Student: Which surface of the target, a PIN domain nuclease from a Candidatus Pacearchaeota archaeon, does this antibody Fv cover?

Target: MGIGIGTQNRKLCLDTSALIELYTDNEDIVDIVEKRDEICVTPITIFEFGKRKLPLVIIEDINKDHITLTLGYPEIILGLKIFKELVKKGDLINDNDILIGAICIANNVPLLTLNKKHFKKLERFGLKLV

Starting binder: VH: EVQLVESGGGLVQPGGSLRLSCAASGFTILSYSMHWVRQAPGKGLEWVARISGFALKARYADSVKGRFTISADTSKNTAYLQMNSLRAEDTAVYYCSRRNLFNPSGLDVWGQGTLVTVSS VL: DIQMTQSPSSLSASVGDRVTITCRASQDISYNLAWYQQKPGKAPKLLIYSASSLQSGVPSRFSGSRSGTDFTLTISSLQPEDFATYYCQQSYDRPFTFGQGTKVEIK

Folding the sequences together gives this model.
């Protein structure tokens, strides 16, 4: 039996840094995003981006135009496991970055970020970076 | 309802100028890039210019560089195309369209077009 | 400039036929290709973006595919409303060029 859709669904999740660059029309970031079938954001990403001085209608547009990945109990538990391991290793990163990473890992979606140094610490937990 | 409405087309002599407007309603241009695409009578589509609605970064086709200027007034939710030094080959229907900045797809909404005729 | 070469320039087909239109890019453009439908006196309408993603509200009989620099629009079973001119457009690099169009006419 063949594949029913003919093309592979290629999802990509954006953190706040990538979303900012997309909004400011960074050609390199735009090029990466255009190669994907679905663009995802997290609730953390939307909140962090929305703290900027910009009209809330832009936040509404982002939510309508992206798949917002959930932050539920499984993602929280994974985030806590990651936090505890990072504390043990002295590799602590921002709580929001841990939560964004946990959401991406739990949903098996690669992350696009300009802050690769921070998120590289999450690769050993299954995070895929673009 | 998401709409784009072009205006400002007309008859002009070679060397003349026109300013086209593209009024957007039902969405904010801040979340989009706005594009001008033209179609000469009986011919295909030709991309002309685009501007990002927030960053205001403009790009142009070589055939219009130096003569046309794309701009936007976000407070009026309107994009513009200033056309100077018009030539007979600029005769076309000019369409305005949009492309999503946050989920780049194609040009998903188009206006009805406005006719520009450059003739002596 | 990136040249987009469409073929055929026109075709005649009957309702129910499978129709294939091709677009070739002069260089690699990744998946940065869209397909549009235009009826006489009307603005173009987006059908396919990112080479193969179906625009919302477009019937599932339309599909797109990529093989290297060759892109294909397929209409699996032609309907009366599908008689129109079809254009591809690349958005890989400026200027964002269109193919010259393919007119699909009723046989």
């Amino acid at each position: 039996m063949g594949i029913g859709i003919g093309t592979q669904n290629r999802k990509l999740c954006l953190d706040t840094s990538a979303l900012i660059e997309l909004y400011t029309d960074n050609e390199d970031i735009v090029d990466i995003v255009e190669k994907r079938d679905e663009i995802c954001v997290t609730p953390i990403t939307i909140f962090e981006f929305g703290k900027r001085k910009l009209p809330l209608v832009i936040i509404e547009d982002i939510n309508k135009d992206h798949i917002t990945l959930t932050l539920g109990y499984p993602e929280i538990i994974l985030g806590l496991k990651i936090f505890k391991e990072l504390v043990k290793k002295g590799d602590l990163i921002n709580d929001n970055d841990i939560l964004i990473g946990a959401i991406c890992i739990a949903n098996n979606v690669p992350l696009l970020t300009l802050n690769k140094k921070h998120f590289k610490k999450l690769e050993r937990f299954g995070l895929k970076l673009v | 309802e998401v709409q784009l409405v072009e205006s400002g087309g007309g008859l002009v002599q070679p060397g003349g100028s026109l300013r086209l407007s593209c009024a957007a309603s039902g969405f904010t241009i801040l979340s989009y890039s706005m594009h001008w695409v033209r179609q000469a009578p009986g011919k295909g589509l030709e991309w002309v210019a685009r501007i990002s609605g927030f960053a205001l970064k403009a790009r142009y086709a070589d055939s219009v560089k130096g003569r046309f200027t794309i701009s936007a007034d976000t407070s009026k939710n309107t994009a513009y195309l200033q056309m100077n030094s018009l030539r007979a080959e600029d005769t076309a229907v000019y369409y305005c369209s949009r492309r999503n900045l946050f989920n780049p797809s194609g040009l998903d909404v188009w206006g009805q077009g406005t006719l520009v005729t450059v003739s002596s | 400039d990136i040249q987009m070469t469409q073929s055929p320039s026109s075709l005649s087909a009957s309702v129910g036929d499978r129709v294939t239109i091709t677009c070739r890019a002069s260089q690699d453009i990744s998946y940065n290709l869209a397909w549009y439908q235009q009826k006489p006196g009307k603005a173009p309408k987006l059908l396919i973006y990112s080479a193969s993603s179906l625009q919302s509200g477009v019937p599932s009989r339309f599909s797109g595919s990529r093989s290297g620099t060759d892109f294909t629009l397929t209409i699996s079973s032609l309907q009366p409303e599908d008689f129109a001119t079809y254009y591809c457009q690349q958005s890989y690099d400026r200027p964002f060029t269109f193919g010259q169009g393919t007119k699909v006419e009723i046989k």

Tutor: A mostly helical face, where the target's L19, L22, Y23, I58 and I62 form a hydrophobic patch among the acidic D25, E27, E34, D61 and D65. All structures and binding outcomes here are computed, not measured. Numbering runs sequentially along each chain. Binder residues are marked heavy-chain or light-chain; the rest are the target's.

Student: Heavy-chain A55 rests against T24. Would A55P strengthen the binder's grip?

Tutor: No, the predicted grip weakens. The binder shifts, position 55 leaves T24, and heavy-chain S52 and K57 lose contacts with D25, though other contacts appear. Proline probably constrains CDR-H2 unfavourably.

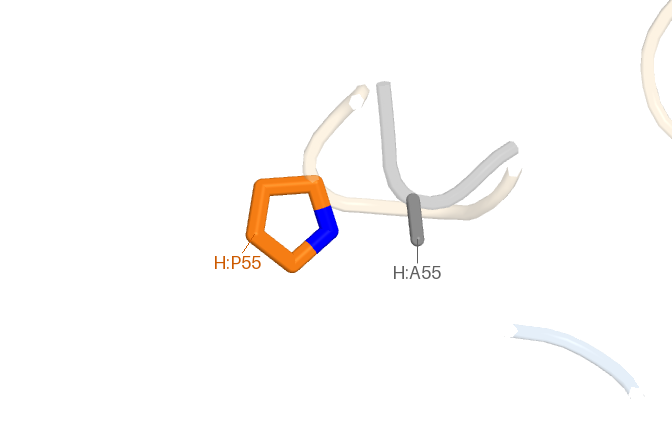
Heavy-chain A55P, with the old binder laid onto the new pose, has the old side chain gray and the new orange; target residues, blue in close-ups, are too distant to draw. Each close-up shows one of several predicted models, with close polar atoms joined by dashes; the text counts only contacts that most of the models share.

Student: Heavy-chain S105 has no stable contact, and light-chain S30 grazes K35. Would I regret ordering heavy-chain S105N + light-chain S30D?

Tutor: Not really; predicted binding is unchanged. The asparagine stays unengaged, and the aspartate forms a salt bridge with R10, perhaps too exposed to water to add much. Neither is kept.

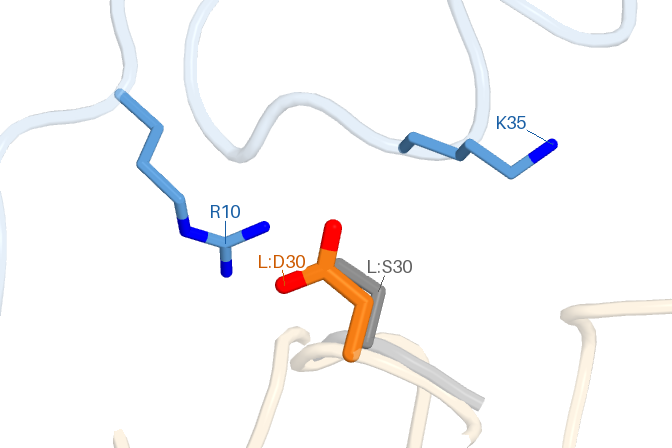
Light-chain S30D is shown with target R10 and K35, the old binder laid onto the new pose.

Student: Heavy-chain N103 hydrogen-bonds to the backbone of D65, and heavy-chain A55 meets T24. Does A55P + N103D bind better?

Tutor: No, it is predicted to bind far worse, with no reliable pose. A55P alone costs less, so the aspartate seems to add harm, plausibly through repulsion from D65.

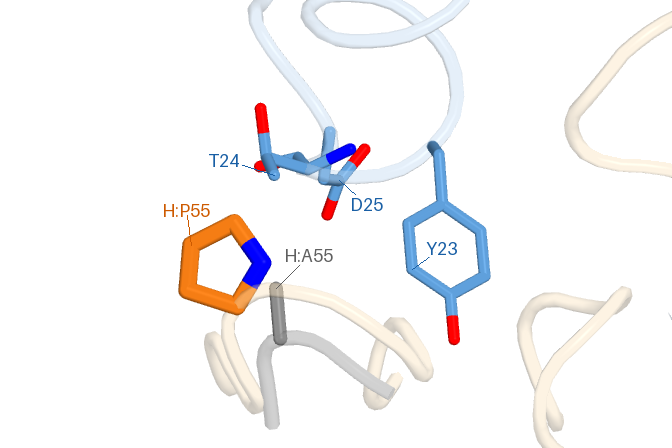
Heavy-chain A55P is laid onto the earlier pose beside target Y23, T24 and D25.

Student: Heavy-chain S52 touches and hydrogen-bonds to D25; light-chain S52 has no steady partner. Tell me if heavy-chain S52N + light-chain S52T compromises binding.

Tutor: No, modelled binding is intact, at about the same level. The asparagine still lies against D25 but bonds to the backbone of Y23, apparently an even trade. The threonine finds no partner, and the starting design remains the current lead.

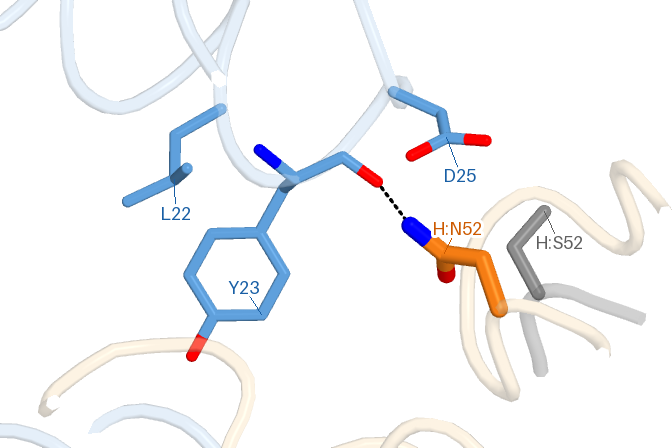
Heavy-chain S52N appears with target L22, Y23 and D25.

Student: In the heavy chain, L30 contacts target I58, L101 brushes target L22, Y23 and D25, and P104 sits on target V33 and E34. Light-chain S53 is unengaged. Is heavy-chain L30R + L101A + P104L + light-chain S53G stronger or weaker than the current lead?

Tutor: Far weaker in the prediction, with no dependable pose. A charge beside hydrophobic I58 or a loosened CDR-H3 could be responsible, but the substitutions can't be separated.

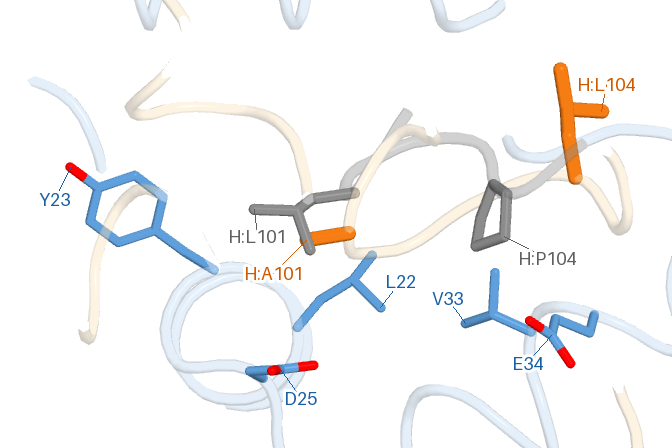
Heavy-chain P104L and L101A are laid onto the earlier pose near target L22, Y23, D25, V33 and E34.

Student: With heavy-chain P104 on V33 and E34, and light-chain S30 skimming K35, is complex formation favoured or disfavoured by heavy-chain P104Y + light-chain S30Q?

Tutor: Disfavoured, as computed. The tyrosine keeps proline's partners, adds K35 and R36, and hydrogen-bonds to the backbone of E34 and K35, while the glutamine only skims K35. These contacts don't explain the loss; proline may help shape the loop.

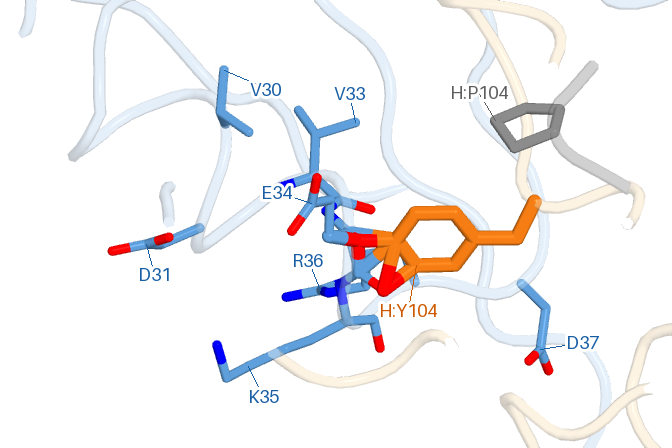
Heavy-chain P104Y is shown near target V33 through D37, the old binder laid onto the new pose.

Student: Heavy-chain F102 contacts L19, L22, I62 and H66, and heavy-chain R99 pairs with E34. Heavy-chain S52 and P104 hold their original partners. Would S52T + R99K + F102Y + P104T tighten the grip?

Tutor: No, the predicted grip is far weaker, and the binder can't be placed with confidence. Burying a hydroxyl in the hydrophobic patch or shortening the reach to E34 might hurt, though neither is isolated.

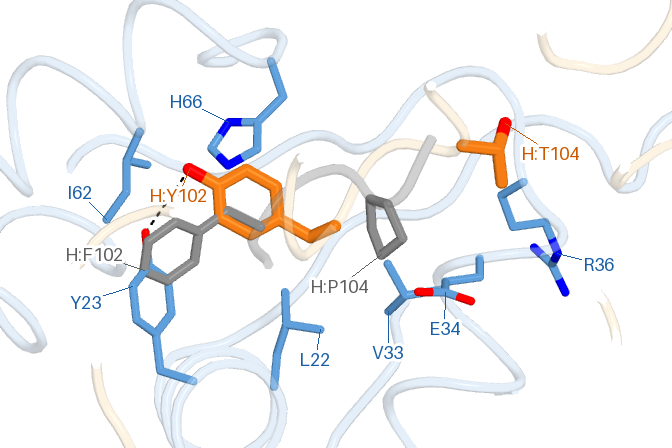
Heavy-chain F102Y and P104T appear with target L22, Y23, V33, E34, I62 and H66.

Student: Heavy-chain S31 hydrogen-bonds to D61, while heavy-chain L30, S52 and P104 touch target I58, D25 and V33/E34 respectively. Is L30M + S31T + S52A + P104Y an order I'd regret?

Tutor: Probably; computed binding gets much worse, leaving no trustworthy pose. Alanine can't keep serine's hydrogen bond to D25, and proline is gone again, but any of the four could contribute.

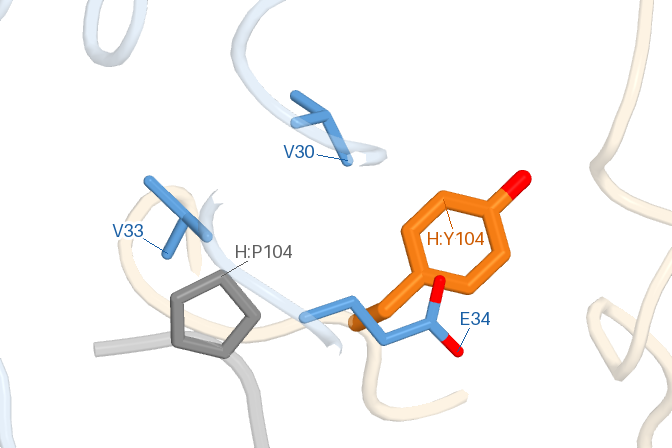
Heavy-chain P104Y is drawn beside target V30, V33 and E34.

Student: Heavy-chain L101 only brushes L22, Y23 and D25. Quick question: does L101N bind better?

Tutor: No, predicted binding stays about the same. Asparagine just grazes L22, which suggests the leucine contributes little. The starting design is still the current lead.

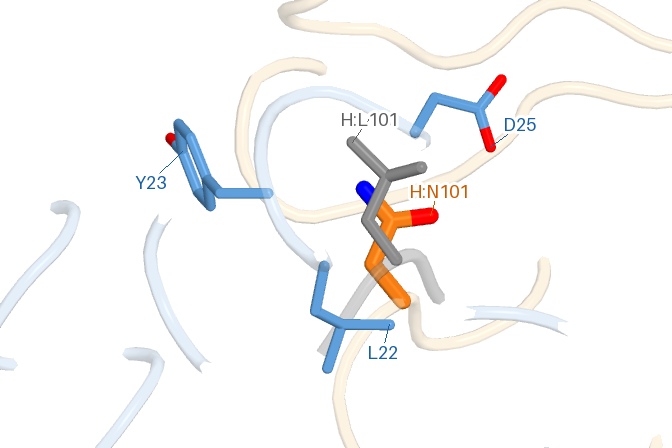
Heavy-chain L101N is shown with target L22, Y23 and D25.

Student: At that same loosely touching leucine, tell me if heavy-chain L101F compromises binding.

Tutor: It doesn't; it strengthens predicted binding and gives a new current lead. The ring settles against L22, Y23 and D25, and light-chain Y31 gains contact with R10. Phenylalanine likely fills space that leucine and asparagine hardly reach.

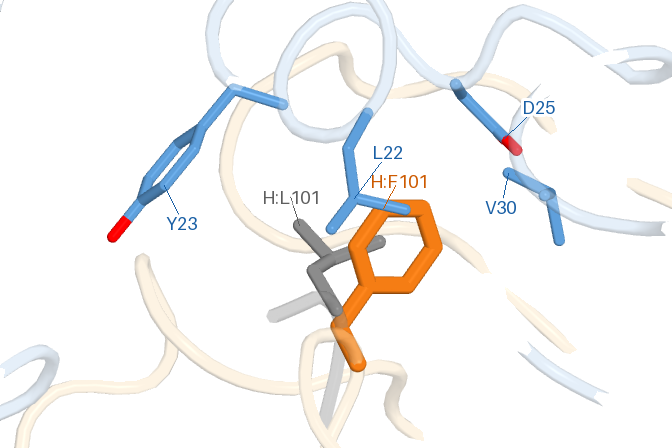
Heavy-chain L101F is shown with target L22, Y23, D25 and V30.

Student: Heavy-chain S31 lies against D61 and hydrogen-bonds to it. Which better describes the S31F variant, stronger or weaker than the current lead?

Tutor: Much weaker, by prediction, with no credible pose. The ring can't make that hydrogen bond and is probably too bulky for the site.

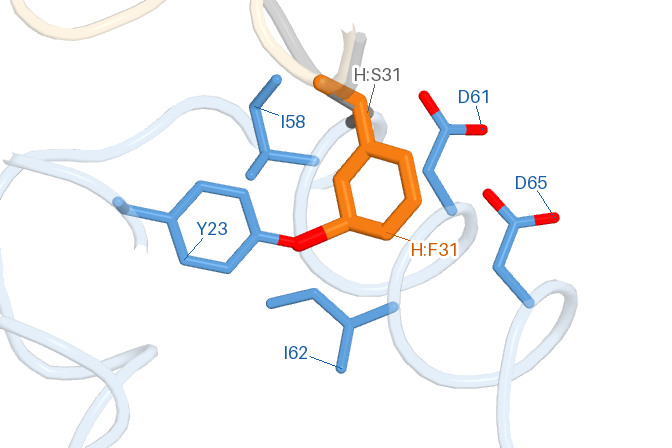
Heavy-chain S31F appears among target Y23, I58, D61, I62 and D65.

Student: Heavy-chain F101 covers L22, Y23 and D25, and light-chain F96 grazes E34. Does heavy-chain F101N + light-chain F96S favour or disfavour the complex?

Tutor: The modelled complex is strongly disfavoured, and its pose is uncertain. Losing the heavy-chain ring presumably undoes the earlier gain. Since asparagine there matches leucine, light-chain F96S may add damage, perhaps where the two chains meet.

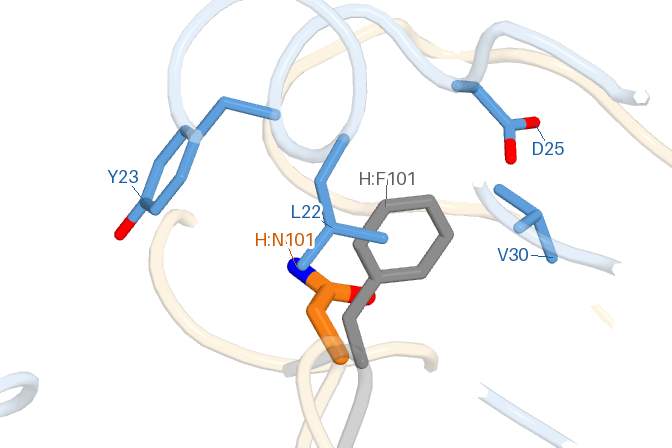
Heavy-chain F101N is drawn with target L22, Y23, D25 and V30.

Student: Heavy-chain S31 bonds to D61, and heavy-chain A55 touches T24. Would S31L + A55S strengthen the grip?

Tutor: No, it is expected to weaken greatly, and no convincing pose emerges. Like S31F, this suggests position 31 resists large hydrophobic groups, although A55S may share the blame.

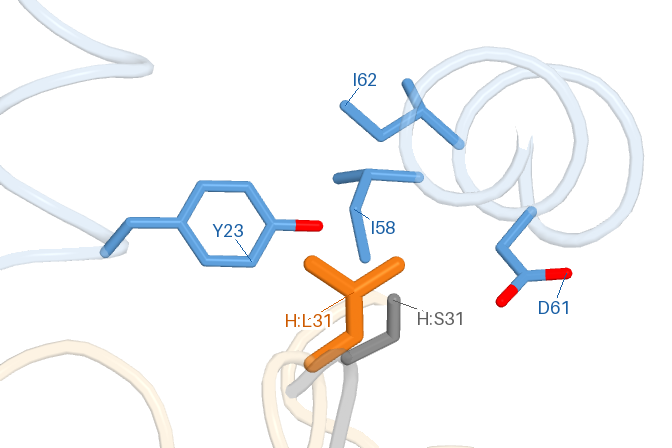
Heavy-chain S31L appears beside target Y23, I58, D61 and I62.

Student: Heavy-chain F102 now contacts L22, Y23 and H66, its backbone bonding to H66, and light-chain Y31 leans on R10. Would I regret heavy-chain F102L + light-chain Y31N?

Tutor: No, predicted binding improves, and both join the current lead. Leucine keeps the backbone bond and touches Y23, D61, I62, D65 and H66, while heavy-chain S31 gains a hydrogen bond to Y23. The asparagine lets go of R10. Repacking around the leucine is a plausible cause, but it isn't tested alone.

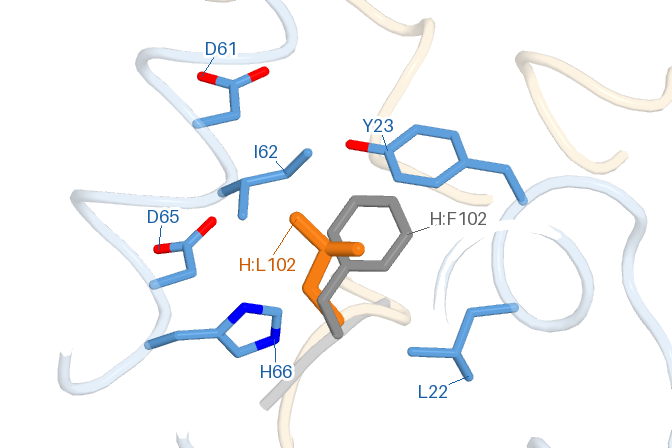
Heavy-chain F102L is shown among target L22, Y23, D61, I62, D65 and H66.

Student: Heavy-chain S52 bonds to D25, and heavy-chain N103 touches I39 and bonds to the D65 backbone. Light-chain Y92 is unengaged, and light-chain R94 pairs with E27. Does heavy-chain S52N + N103R + light-chain Y92W + R94Y bind better?

Tutor: Yes, computed binding goes up, and all four carry forward. The arginine forms a salt bridge with D65, and the tryptophan lies against K35. The asparagine touches D25 without the hydrogen bond, and the tyrosine gives up E27. A positive charge near D65 would fit the apparent harm from heavy-chain N103D, though the credit remains shared.

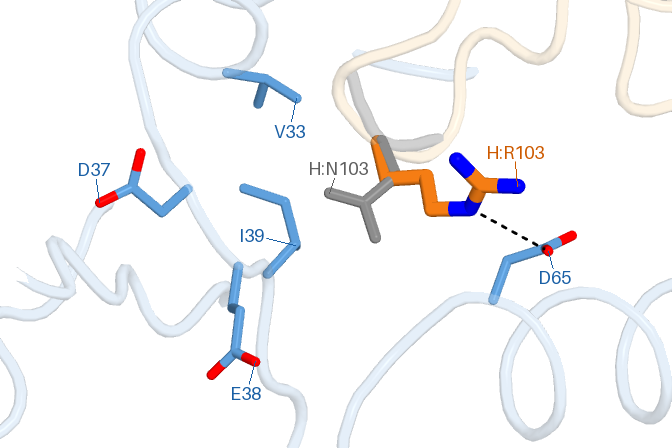
Heavy-chain N103R appears with target V33, D37, E38, I39 and D65.

Student: Heavy-chain L102 touches Y23, D61, I62, D65 and H66, and light-chain N31 now grazes R10. Heavy-chain S33 and light-chain S52 lack steady partners. Tell me if heavy-chain S33Y + L102F + light-chain N31Y + S52T compromises binding.

Tutor: It doesn't; predicted binding strengthens, making this the current lead. The restored phenylalanine loses the H66 bond but nestles among L19, L22, Y23, I39, I62 and I67. Heavy-chain Y33 brushes L22, D25, V30 and E34; light-chain Y31 rests on R10, which light-chain T52 grazes. Heavy-chain N52 gains hydrogen bonds to D25 and the Y23 backbone, heavy-chain R59 switches from E27 to D31, and heavy-chain S31 leaves Y23. This reverses an earlier favourable pair of substitutions, so the best fit probably depends on the neighbouring residues.

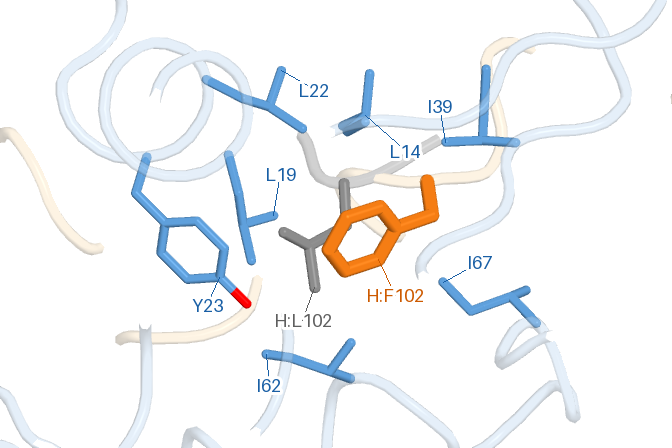
Heavy-chain L102F is shown among target L14, L19, L22, Y23, I39, I62 and I67.

Student: Which design comes out best overall?

Tutor: That variant, which has a confidently modelled interface and is predicted to bind far better than the start. It carries heavy-chain S33Y + S52N + L101F + N103R and light-chain S52T + Y92W + R94Y.

Final binder: VH: EVQLVESGGGLVQPGGSLRLSCAASGFTILSYYMHWVRQAPGKGLEWVARINGFALKARYADSVKGRFTISADTSKNTAYLQMNSLRAEDTAVYYCSRRNFFRPSGLDVWGQGTLVTVSS VL: DIQMTQSPSSLSASVGDRVTITCRASQDISYNLAWYQQKPGKAPKLLIYSATSLQSGVPSRFSGSRSGTDFTLTISSLQPEDFATYYCQQSWDYPFTFGQGTKVEIK

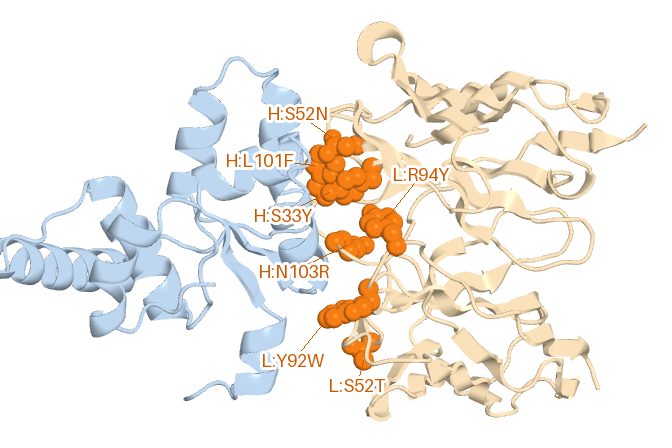
The final complex shows the target in pale blue, the binder in pale orange, and side chains that differ from the start as orange spheres.

Student: So what does this target want from a binder?

Tutor: The predictions favour a hydrophobic centre with polar and positive groups around it. Heavy-chain F101 lies on Y23, and it is the only gain traced to a single substitution. Heavy-chain position 102 fills the hydrophobic patch, with phenylalanine or leucine depending on context.

Around them, heavy-chain R50, R59, R99 and R103 pair with target D25, D31, E34 and D65 respectively. Small polar heavy-chain S31, N52 and N100 hydrogen-bond to target D61, D25 and D65, while heavy-chain L30 and F54 cover I58. Aromatic light-chain Y31, W92 and Y94 end up against target R10, K35 and E34, though their separate worth is unknown.

The predictions argue against bulky hydrophobic groups at heavy-chain 31, proline at heavy-chain 55 and probably an acid at heavy-chain 103. They also favour keeping heavy-chain P104, since every variant replacing it fares worse, albeit always alongside other substitutions. Extra contacts alone don't ensure better predicted binding.